The target was a two-component system response regulator from Candidatus Taylorbacteria, or possibly one domain of it.

Target sequence: MRYNTNTMNDKALAGIKMVWVEDDKFLANMVGKRMTETGAELVQVVDGAKAFDVVKATQPQVVVLDLLMPNVDGFEILRKIKSNEDTKHIPVIVLSNLGQKSEVDRAKELGAEKFIIKATVGLDQIVPEIVHALKKN

Starting minibinder sequence: MNLQEAKDMLNYAKEVYGEAGSISNKMFRKKTMIVADALFDKGGEKWKRNYDQLIAAAMAKDYKRIFELLDKVMADLKKEIKRLQ

In silico complex, binder last:
Amino acid sequence: MRYNTNTMNDKALAGIKMVWVEDDKFLANMVGKRMTETGAELVQVVDGAKAFDVVKATQPQVVVLDLLMPNVDGFEILRKIKSNEDTKHIPVIVLSNLGQKSEVDRAKELGAEKFIIKATVGLDQIVPEIVHALKKN
Amino acid sequence: MNLQEAKDMLNYAKEVYGEAGSISNKMFRKKTMIVADALFDKGGEKWKRNYDQLIAAAMAKDYKRIFELLDKVMADLKKEIKRLQ
């Protein structure tokens, strides 16, 4: 059976283990459906307090991290990942709905691979950024 | 947008509207933008105006406008659900 060349975008993350940290249940469901279509092995973390432990245990190839969560500082999660010898090499893509410059600068200073403002980028546009981050690392 | 997606989106918009007084303003703006993203992602160009207006109001921190737009979105989704049934 010959593969369809059009499915390469639909399977852009085949075999890639990913942790996605996002507290909003509705958005998490949307992300889950879209990432399944890419072929990713997705671990979703809705309780941000557990995010670092899940990243450490899972050893993913990439982390996608939403900064704004009700009871957890997303910058602290980023700092923990980037300061731990077992996880610091994992690329972290940071998402924010609001995207103030100070947030962008702080995320980069803490070692984020990329900062994406969700209000200007849909889910389809996040997948190429993940692919790009994986190629650099 | 299919019938189940419209129902799920309506329920989410109702939740966002209803919890506005019990979550931070920053979280309310985040959830408003999630409503907008979902409308455009699942509904396409038909919902572009709703998307643009919600994003603009959220970025401007115009909370009165956000409530007005969420009311309109819920009404529009109810009409869409009725049409899809």

All structures and binding effects described here came from computation, and none from measurement.

## Aspartate 41 to glutamine

The binder carrying aspartate 41 to glutamine roughly matched the template, initially the starting design, in predicted binding. On the binder's second helix, Asp41 had formed a salt bridge with target Arg34 while lying near the like charge of target Asp124. Gln41 rested against target Leu123 instead. Removing the charge may have cancelled an attraction and a repulsion together. The mutation was not kept.

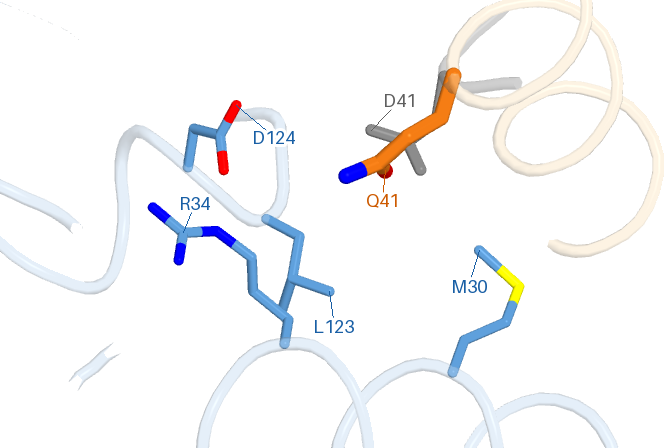
Aspartate 41 to glutamine beside target Arg34, Leu123 and Asp124, with the old side chain gray, the new one orange and target residues blue. Only one of the repeated predictions is pictured each time, with dashes for its possible hydrogen bonds; the text counts only contacts that most of the models share.

## Methionine 33 to glutamate

The methionine 33 to glutamate variant was predicted to bind worse and was discarded. Binder Met33, on the second helix, had lain against Asn97 and Leu98 in a target loop, whereas glutamate reached only Asn97. A flexible, nonpolar side chain probably suited this surface better than a carboxylate, which is costly to withdraw from water.

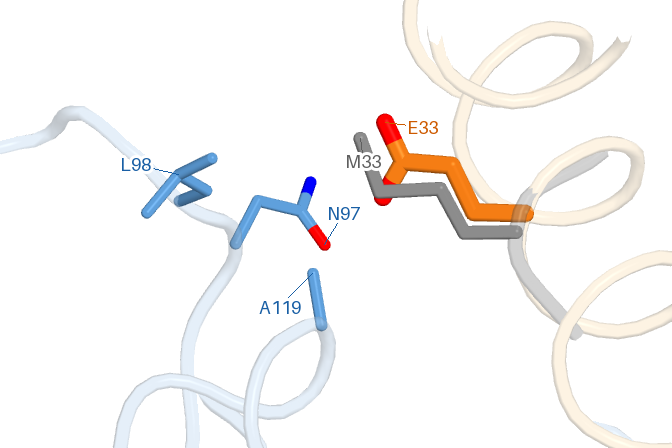
Methionine 33 to glutamate, with target Asn97, Leu98 and Ala119.

## Tyrosine 12 to glutamine

When tyrosine 12 to glutamine was introduced, the computed verdict was a large impairment of binding. From the binder's first helix, Tyr12 had touched target Asp24 and Phe26 and hydrogen-bonded to the aspartate. The variant could not be placed reliably on the target, so its contacts were unknown. Glutamine presumably lacked the reach and broad surface of tyrosine, which stayed in the template.

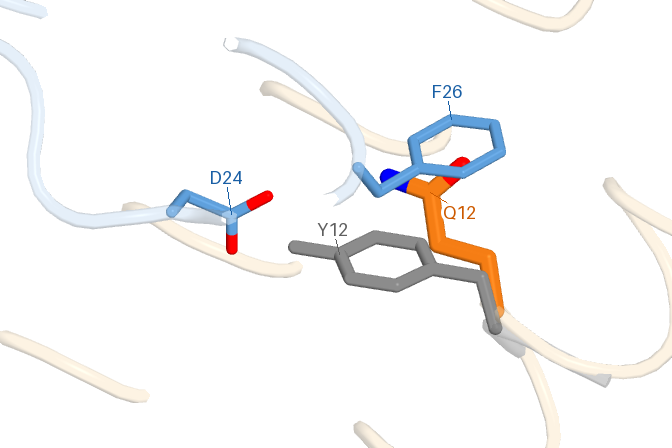
Tyrosine 12 to glutamine near target Asp24 and Phe26, with the variant superimposed on the template's pose.

## Lysine 30 to histidine and alanine 36 to glycine

With lysine 30 to histidine and alanine 36 to glycine, both on the second helix, the modelled interaction lost strength. Binder Lys30 had formed salt bridges with target Glu22, Asp23 and Asp66 and a hydrogen bond to the backbone of target Leu68. Histidine, shorter and mostly neutral, merely leaned on that leucine. Binder position 36 made no lasting target contact in either form. The lost charge pairing was a likely cause, although glycine could also have loosened the helix. Neither mutation was retained.

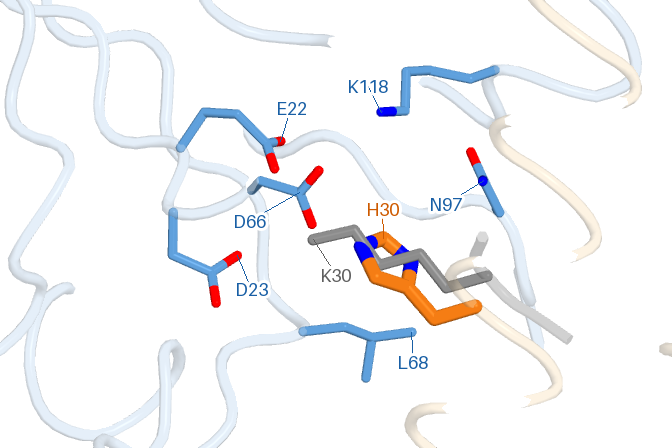
Lysine 30 to histidine among target Glu22, Asp23, Asp66 and Leu68.

## Tyrosine 12 to phenylalanine

Changing tyrosine 12 to phenylalanine greatly weakened predicted affinity, and the template stood. The mutation preserved the ring and removed only the hydroxyl that had bonded to target Asp24, yet no dependable binding arrangement emerged. This suggested that the starting design relied heavily on that hydrogen bond to position its first helix.

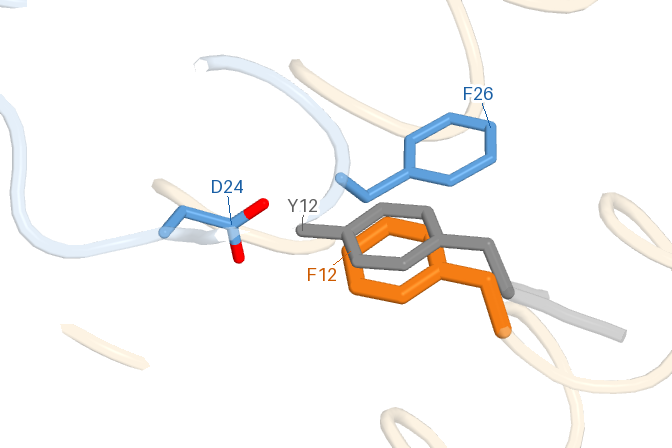
Tyrosine 12 to phenylalanine, with target Asp24 and Phe26.

## Lysine 42 to isoleucine

Benchmarked against the template, the lysine 42 to isoleucine variant ranked higher for predicted binding. Lys42, on the binder's second helix, had only grazed Met30 on a target helix, while isoleucine settled against it. A branched hydrocarbon plausibly made a better partner for the nonpolar methionine than a mobile, charged chain. This variant became the template.

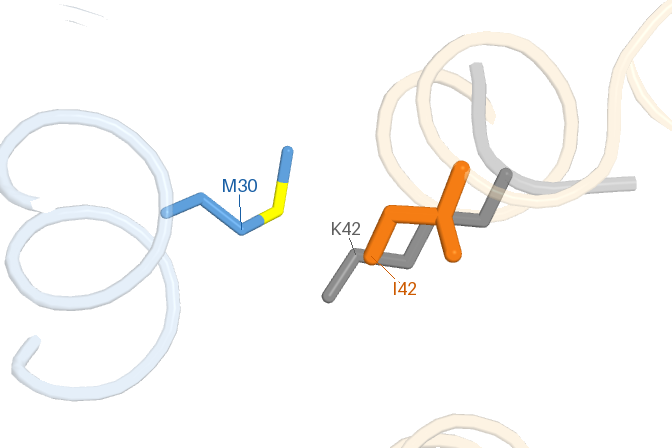
Lysine 42 to isoleucine beside target Met30.

## Tyrosine 12 and aspartate 37 to tryptophan

The binder carrying tyrosine 12 to tryptophan and aspartate 37 to tryptophan fell far short of the template in predicted binding. Binder Trp12 still touched target Asp24 and Phe26, but without the hydrogen bond. On the second helix, binder Asp37 had only brushed target Met30 and Lys118. Its replacement spread across target Leu27, Lys118, Val121, Leu123 and Ile126 and hydrogen-bonded to the backbones of Lys118 and Val121, while binder Ile34 lost contact with target Phe26.

The missing hydroxyl, crowding by the large rings, or both may have outweighed the added surface. Both mutations were dropped.

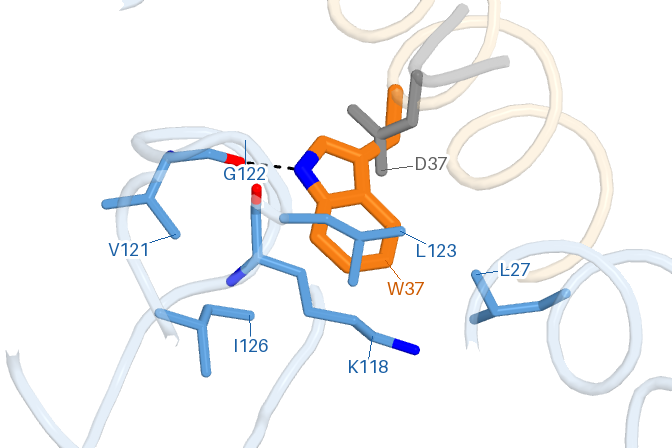
Aspartate 37 to tryptophan among target Leu27, Lys118, Val121, Leu123 and Ile126.

## Glutamate 19 to arginine and isoleucine 34 to valine

The variant combining glutamate 19 to arginine with isoleucine 34 to valine was predicted to bind better. Position 19, on the binder's first helix, had no persistent target contact before or after. On the second helix, binder Ile34 had touched target Asp24, Phe26 and Leu27, and the smaller valine kept only Asp24.

The binder also shifted on the target. Its Glu5 and Met9 came against target Met30, and Glu5 formed a salt bridge with target Arg34. In exchange, binder Tyr12 gave up its packing against target Asp24, and binder Lys26 and Met27 left target Leu68. Closer engagement of the first helix may have explained the gain, but neither mutation could be credited alone. Both entered the template.

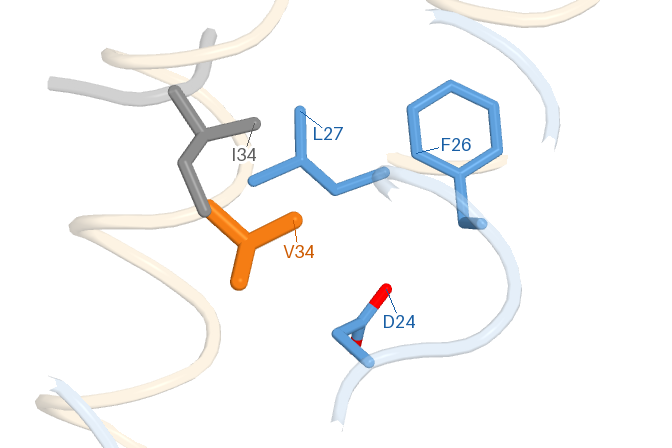
Isoleucine 34 to valine, with target Asp24, Phe26 and Leu27.

## Tyrosine 51 to methionine

Introducing tyrosine 51 to methionine brought a severe impairment of computed binding. From the binder's third helix, Tyr51 had hydrogen-bonded to target Asn97 and to the backbone of target Ala119, while also lying against that alanine. Methionine preserved only the packing, and binder Met9 separated from target Met30. A rigid ring ending in a hydroxyl apparently secured this region in a way that nonpolar contact alone did not, and tyrosine was kept.

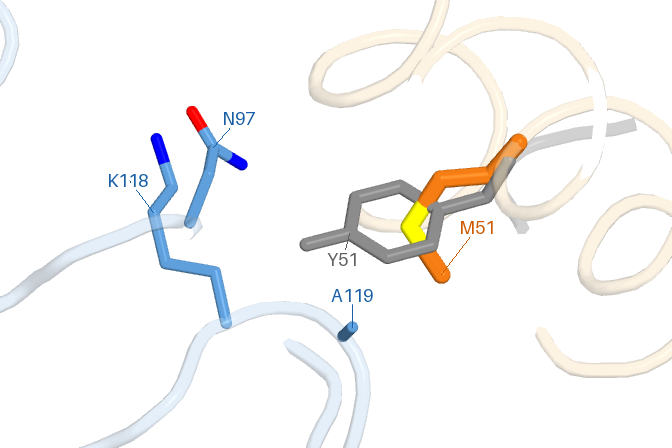
Tyrosine 51 to methionine near target Asn97, Lys118 and Ala119.

## Lysine 30 to isoleucine

The modelled interaction of the lysine 30 to isoleucine variant lost strength against the template. Isoleucine maintained the packing with target Leu68 and Pro70, but forfeited the salt bridges to target Glu22 and Asp23 and the hydrogen bond to the Leu68 backbone. Binder Tyr51 also lost its bond to the backbone of target Ala119. This acidic site appeared to call for lysine's charged tip, and the variant was set aside.

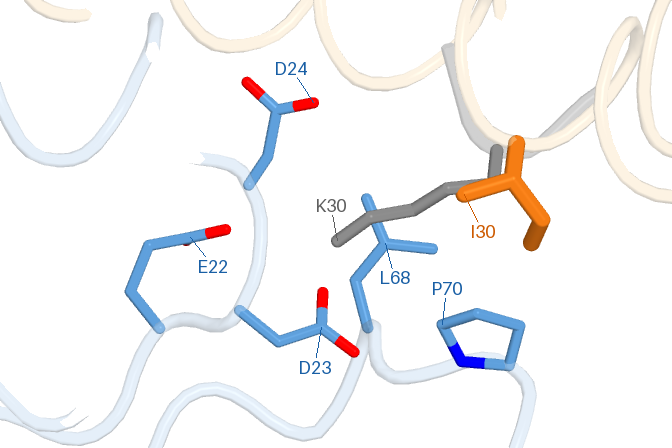
Lysine 30 to isoleucine, with target Glu22, Asp23, Leu68 and Pro70.

## Aspartate 41 to glutamine on a later template

This time, changing aspartate 41 to glutamine improved predicted affinity. In this template, binder Asp41 lay against target Leu123 and no longer paired with target Arg34. With glutamine, the backbone at position 41 hydrogen-bonded to the backbone of target Leu123, and binder Phe40 gained contact with target Ala119.

Because the new bond joined main-chain atoms, the side chain probably acted indirectly, perhaps by allowing a closer approach. There was also no salt bridge to sacrifice, which could explain the difference from the starting design. Gln41 joined the template.

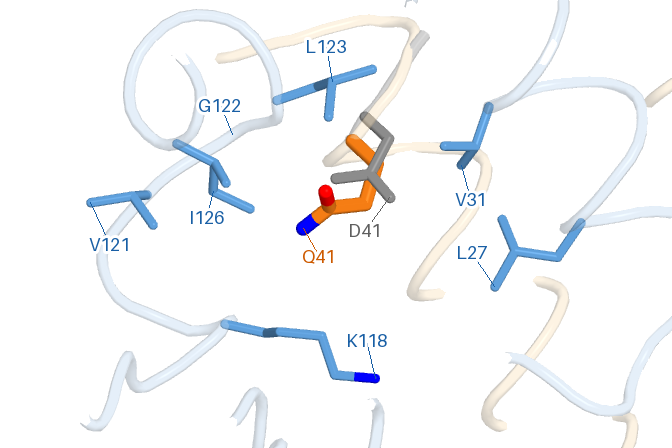
Aspartate 41 to glutamine near target Leu27, Val121, Gly122 and Leu123.

## Tyrosine 12 to phenylalanine and glutamine 41 to leucine

Set against the template, the variant with tyrosine 12 to phenylalanine and glutamine 41 to leucine ranked about equally for predicted binding. Binder Phe12 stayed against target Phe26 but could not hydrogen-bond to target Asp24. Binder Leu41 preserved the backbone bond with target Leu123 and added contact with target Gly122, while binder Phe40 reached target Lys118.

Phenylalanine alone had been very damaging in the starting design. Either leucine compensated here, or the remodelled interface depended less on the hydroxyl. The pair was not adopted.

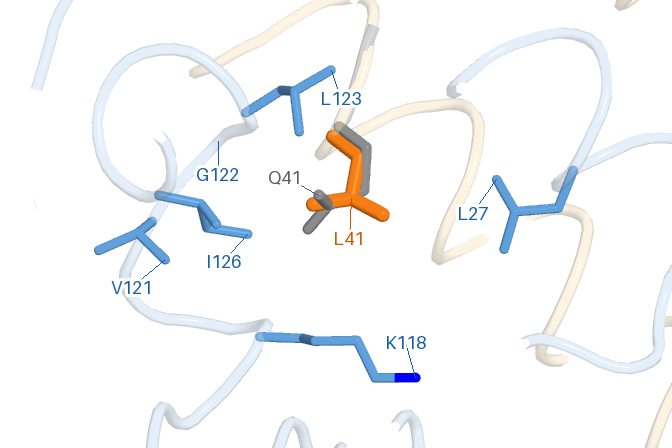
Glutamine 41 to leucine, with target Lys118, Gly122 and Leu123.

## Aspartate 8 to glutamate and valine 34 to isoleucine

The binder carrying aspartate 8 to glutamate and valine 34 to isoleucine performed much like the template in predicted binding. On the first helix, binder Asp8 had scarcely reached target Phe26, whereas the longer glutamate met target Met30 and formed a salt bridge with target Lys33. Binder Ile34 touched target Leu27 and Leu68 as well as Asp24, and binder Ala38 gained target Phe26. These added contacts did not explain the unchanged outcome, and neither mutation was carried forward.

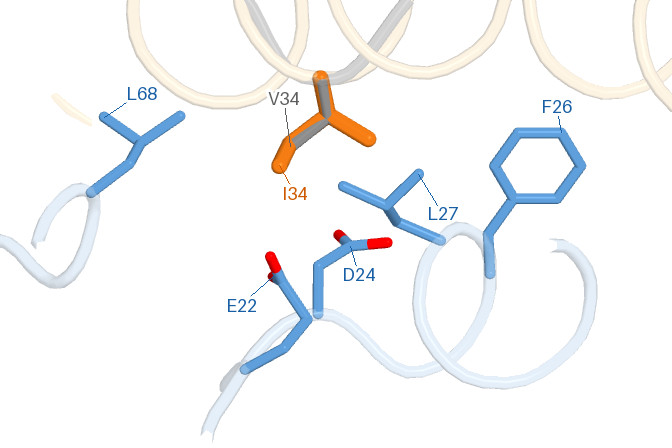
Valine 34 to isoleucine among target Asp24, Phe26, Leu27 and Leu68.

## Methionine 33 to tyrosine

The methionine 33 to tyrosine variant bound worse in the predictions and was rejected. Both side chains lay against target Leu68 and Asn97, and binder Lys30 even regained a salt bridge with target Glu22, so the contacts offered no clear cause. Together with the glutamate result, this hinted that the site preferred methionine's pliable, nonpolar chain.

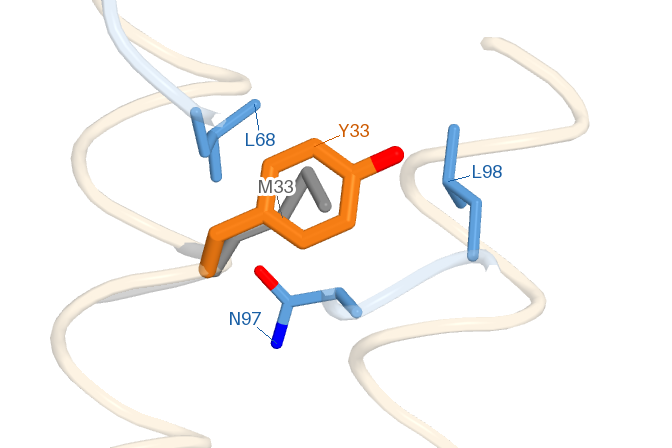
Methionine 33 to tyrosine beside target Leu68, Asn97 and Leu98.

## Lysine 26 to leucine

When lysine 26 to leucine was introduced, the computed verdict for binding was essentially no change. At this position on the binder's second helix, either residue rested against Pro70 in a target loop. The contact probably required only a stretch of hydrocarbon, which both supplied. The template kept its lysine.

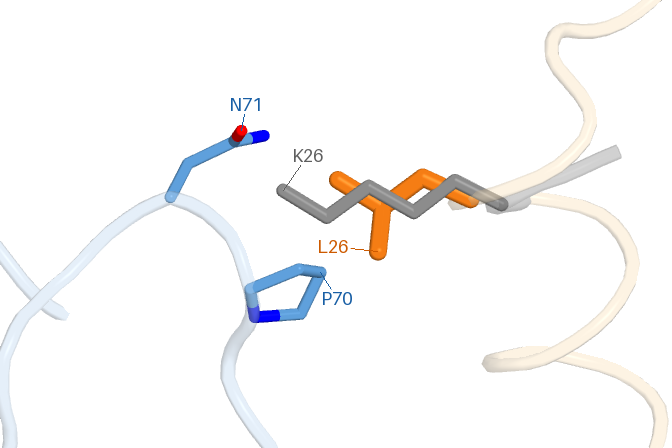
Lysine 26 to leucine, with target Pro70 and Asn71.

## Lysine 30 to phenylalanine and tyrosine 51 to methionine

With lysine 30 to phenylalanine and tyrosine 51 to methionine, the modelled interaction was weaker than the template's. Binder Phe30 touched target Asp23, Asp24, Leu68 and Pro70 but lacked lysine's salt bridge to Asp23 and its bond to the Leu68 backbone. Binder Met51 remained against target Ala119 without tyrosine's hydrogen bonds, and binder Phe40 left that alanine.

Binder Gln41 exchanged its main-chain bond for side-chain bonds to the backbones of target Val121 and Leu123, and also touched target Gly122. This rearrangement may have cushioned the polar losses, though the share of each mutation was unresolved. Neither was kept.

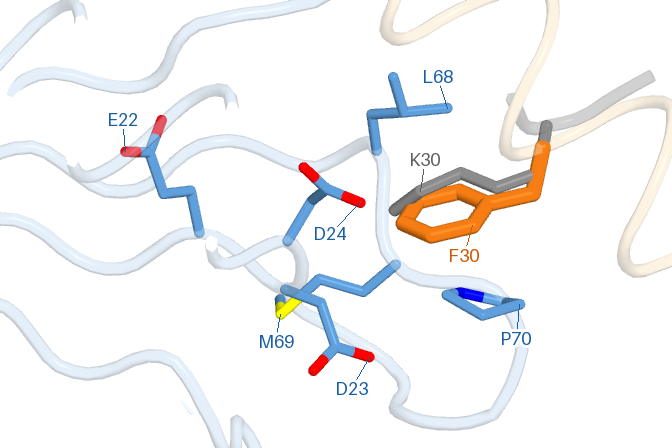
Lysine 30 to phenylalanine among target Asp23, Asp24, Leu68 and Pro70.

## The final design and the target's preferences

The best design combined glutamate 19 to arginine, isoleucine 34 to valine, aspartate 41 to glutamine and lysine 42 to isoleucine. Its predicted binding was far better than that of the starting design, and its interface was modelled with confidence.

Final sequence: MNLQEAKDMLNYAKEVYGRAGSISNKMFRKKTMVVADALFQIGGEKWKRNYDQLIAAAMAKDYKRIFELLDKVMADLKKEIKRLQ

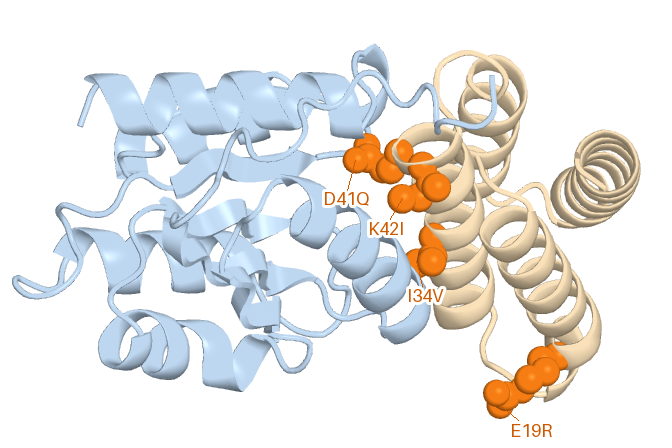
The whole final complex, with the target pale blue, the binder pale orange and the side chains that differ from the start as orange spheres.

The predictions favored a binder anchored by well-placed polar groups. Binder position 30 called for lysine, facing the acidic patch around target Asp23 and the backbone of target Leu68. Position 51 called for tyrosine, bonding to target Asn97 and Ala119. Tyrosine was also the safest choice at position 12, beside target Asp24 and Phe26, although phenylalanine was tolerated in a later template together with binder Leu41.

Around these anchors, the models preferred flexible methionine at binder position 33, nonpolar isoleucine at 42 against target Met30 and, in the shifted pose, an uncharged residue at 41 beside target Leu123. That pose, which arrived with binder Arg19 and Val34 together, also brought binder Glu5 and Met9 onto the target helix bearing Met30 and Arg34. Binder position 26 accepted either lysine or leucine.

The predictions disfavored removing the charge at binder position 30, giving up the hydrogen bonds at 51, placing glutamate or tyrosine at 33, and installing tryptophans at 12 and 37 together. They tended to favor modest changes that left the polar anchors intact, and additional contact alone was no assurance of stronger predicted binding.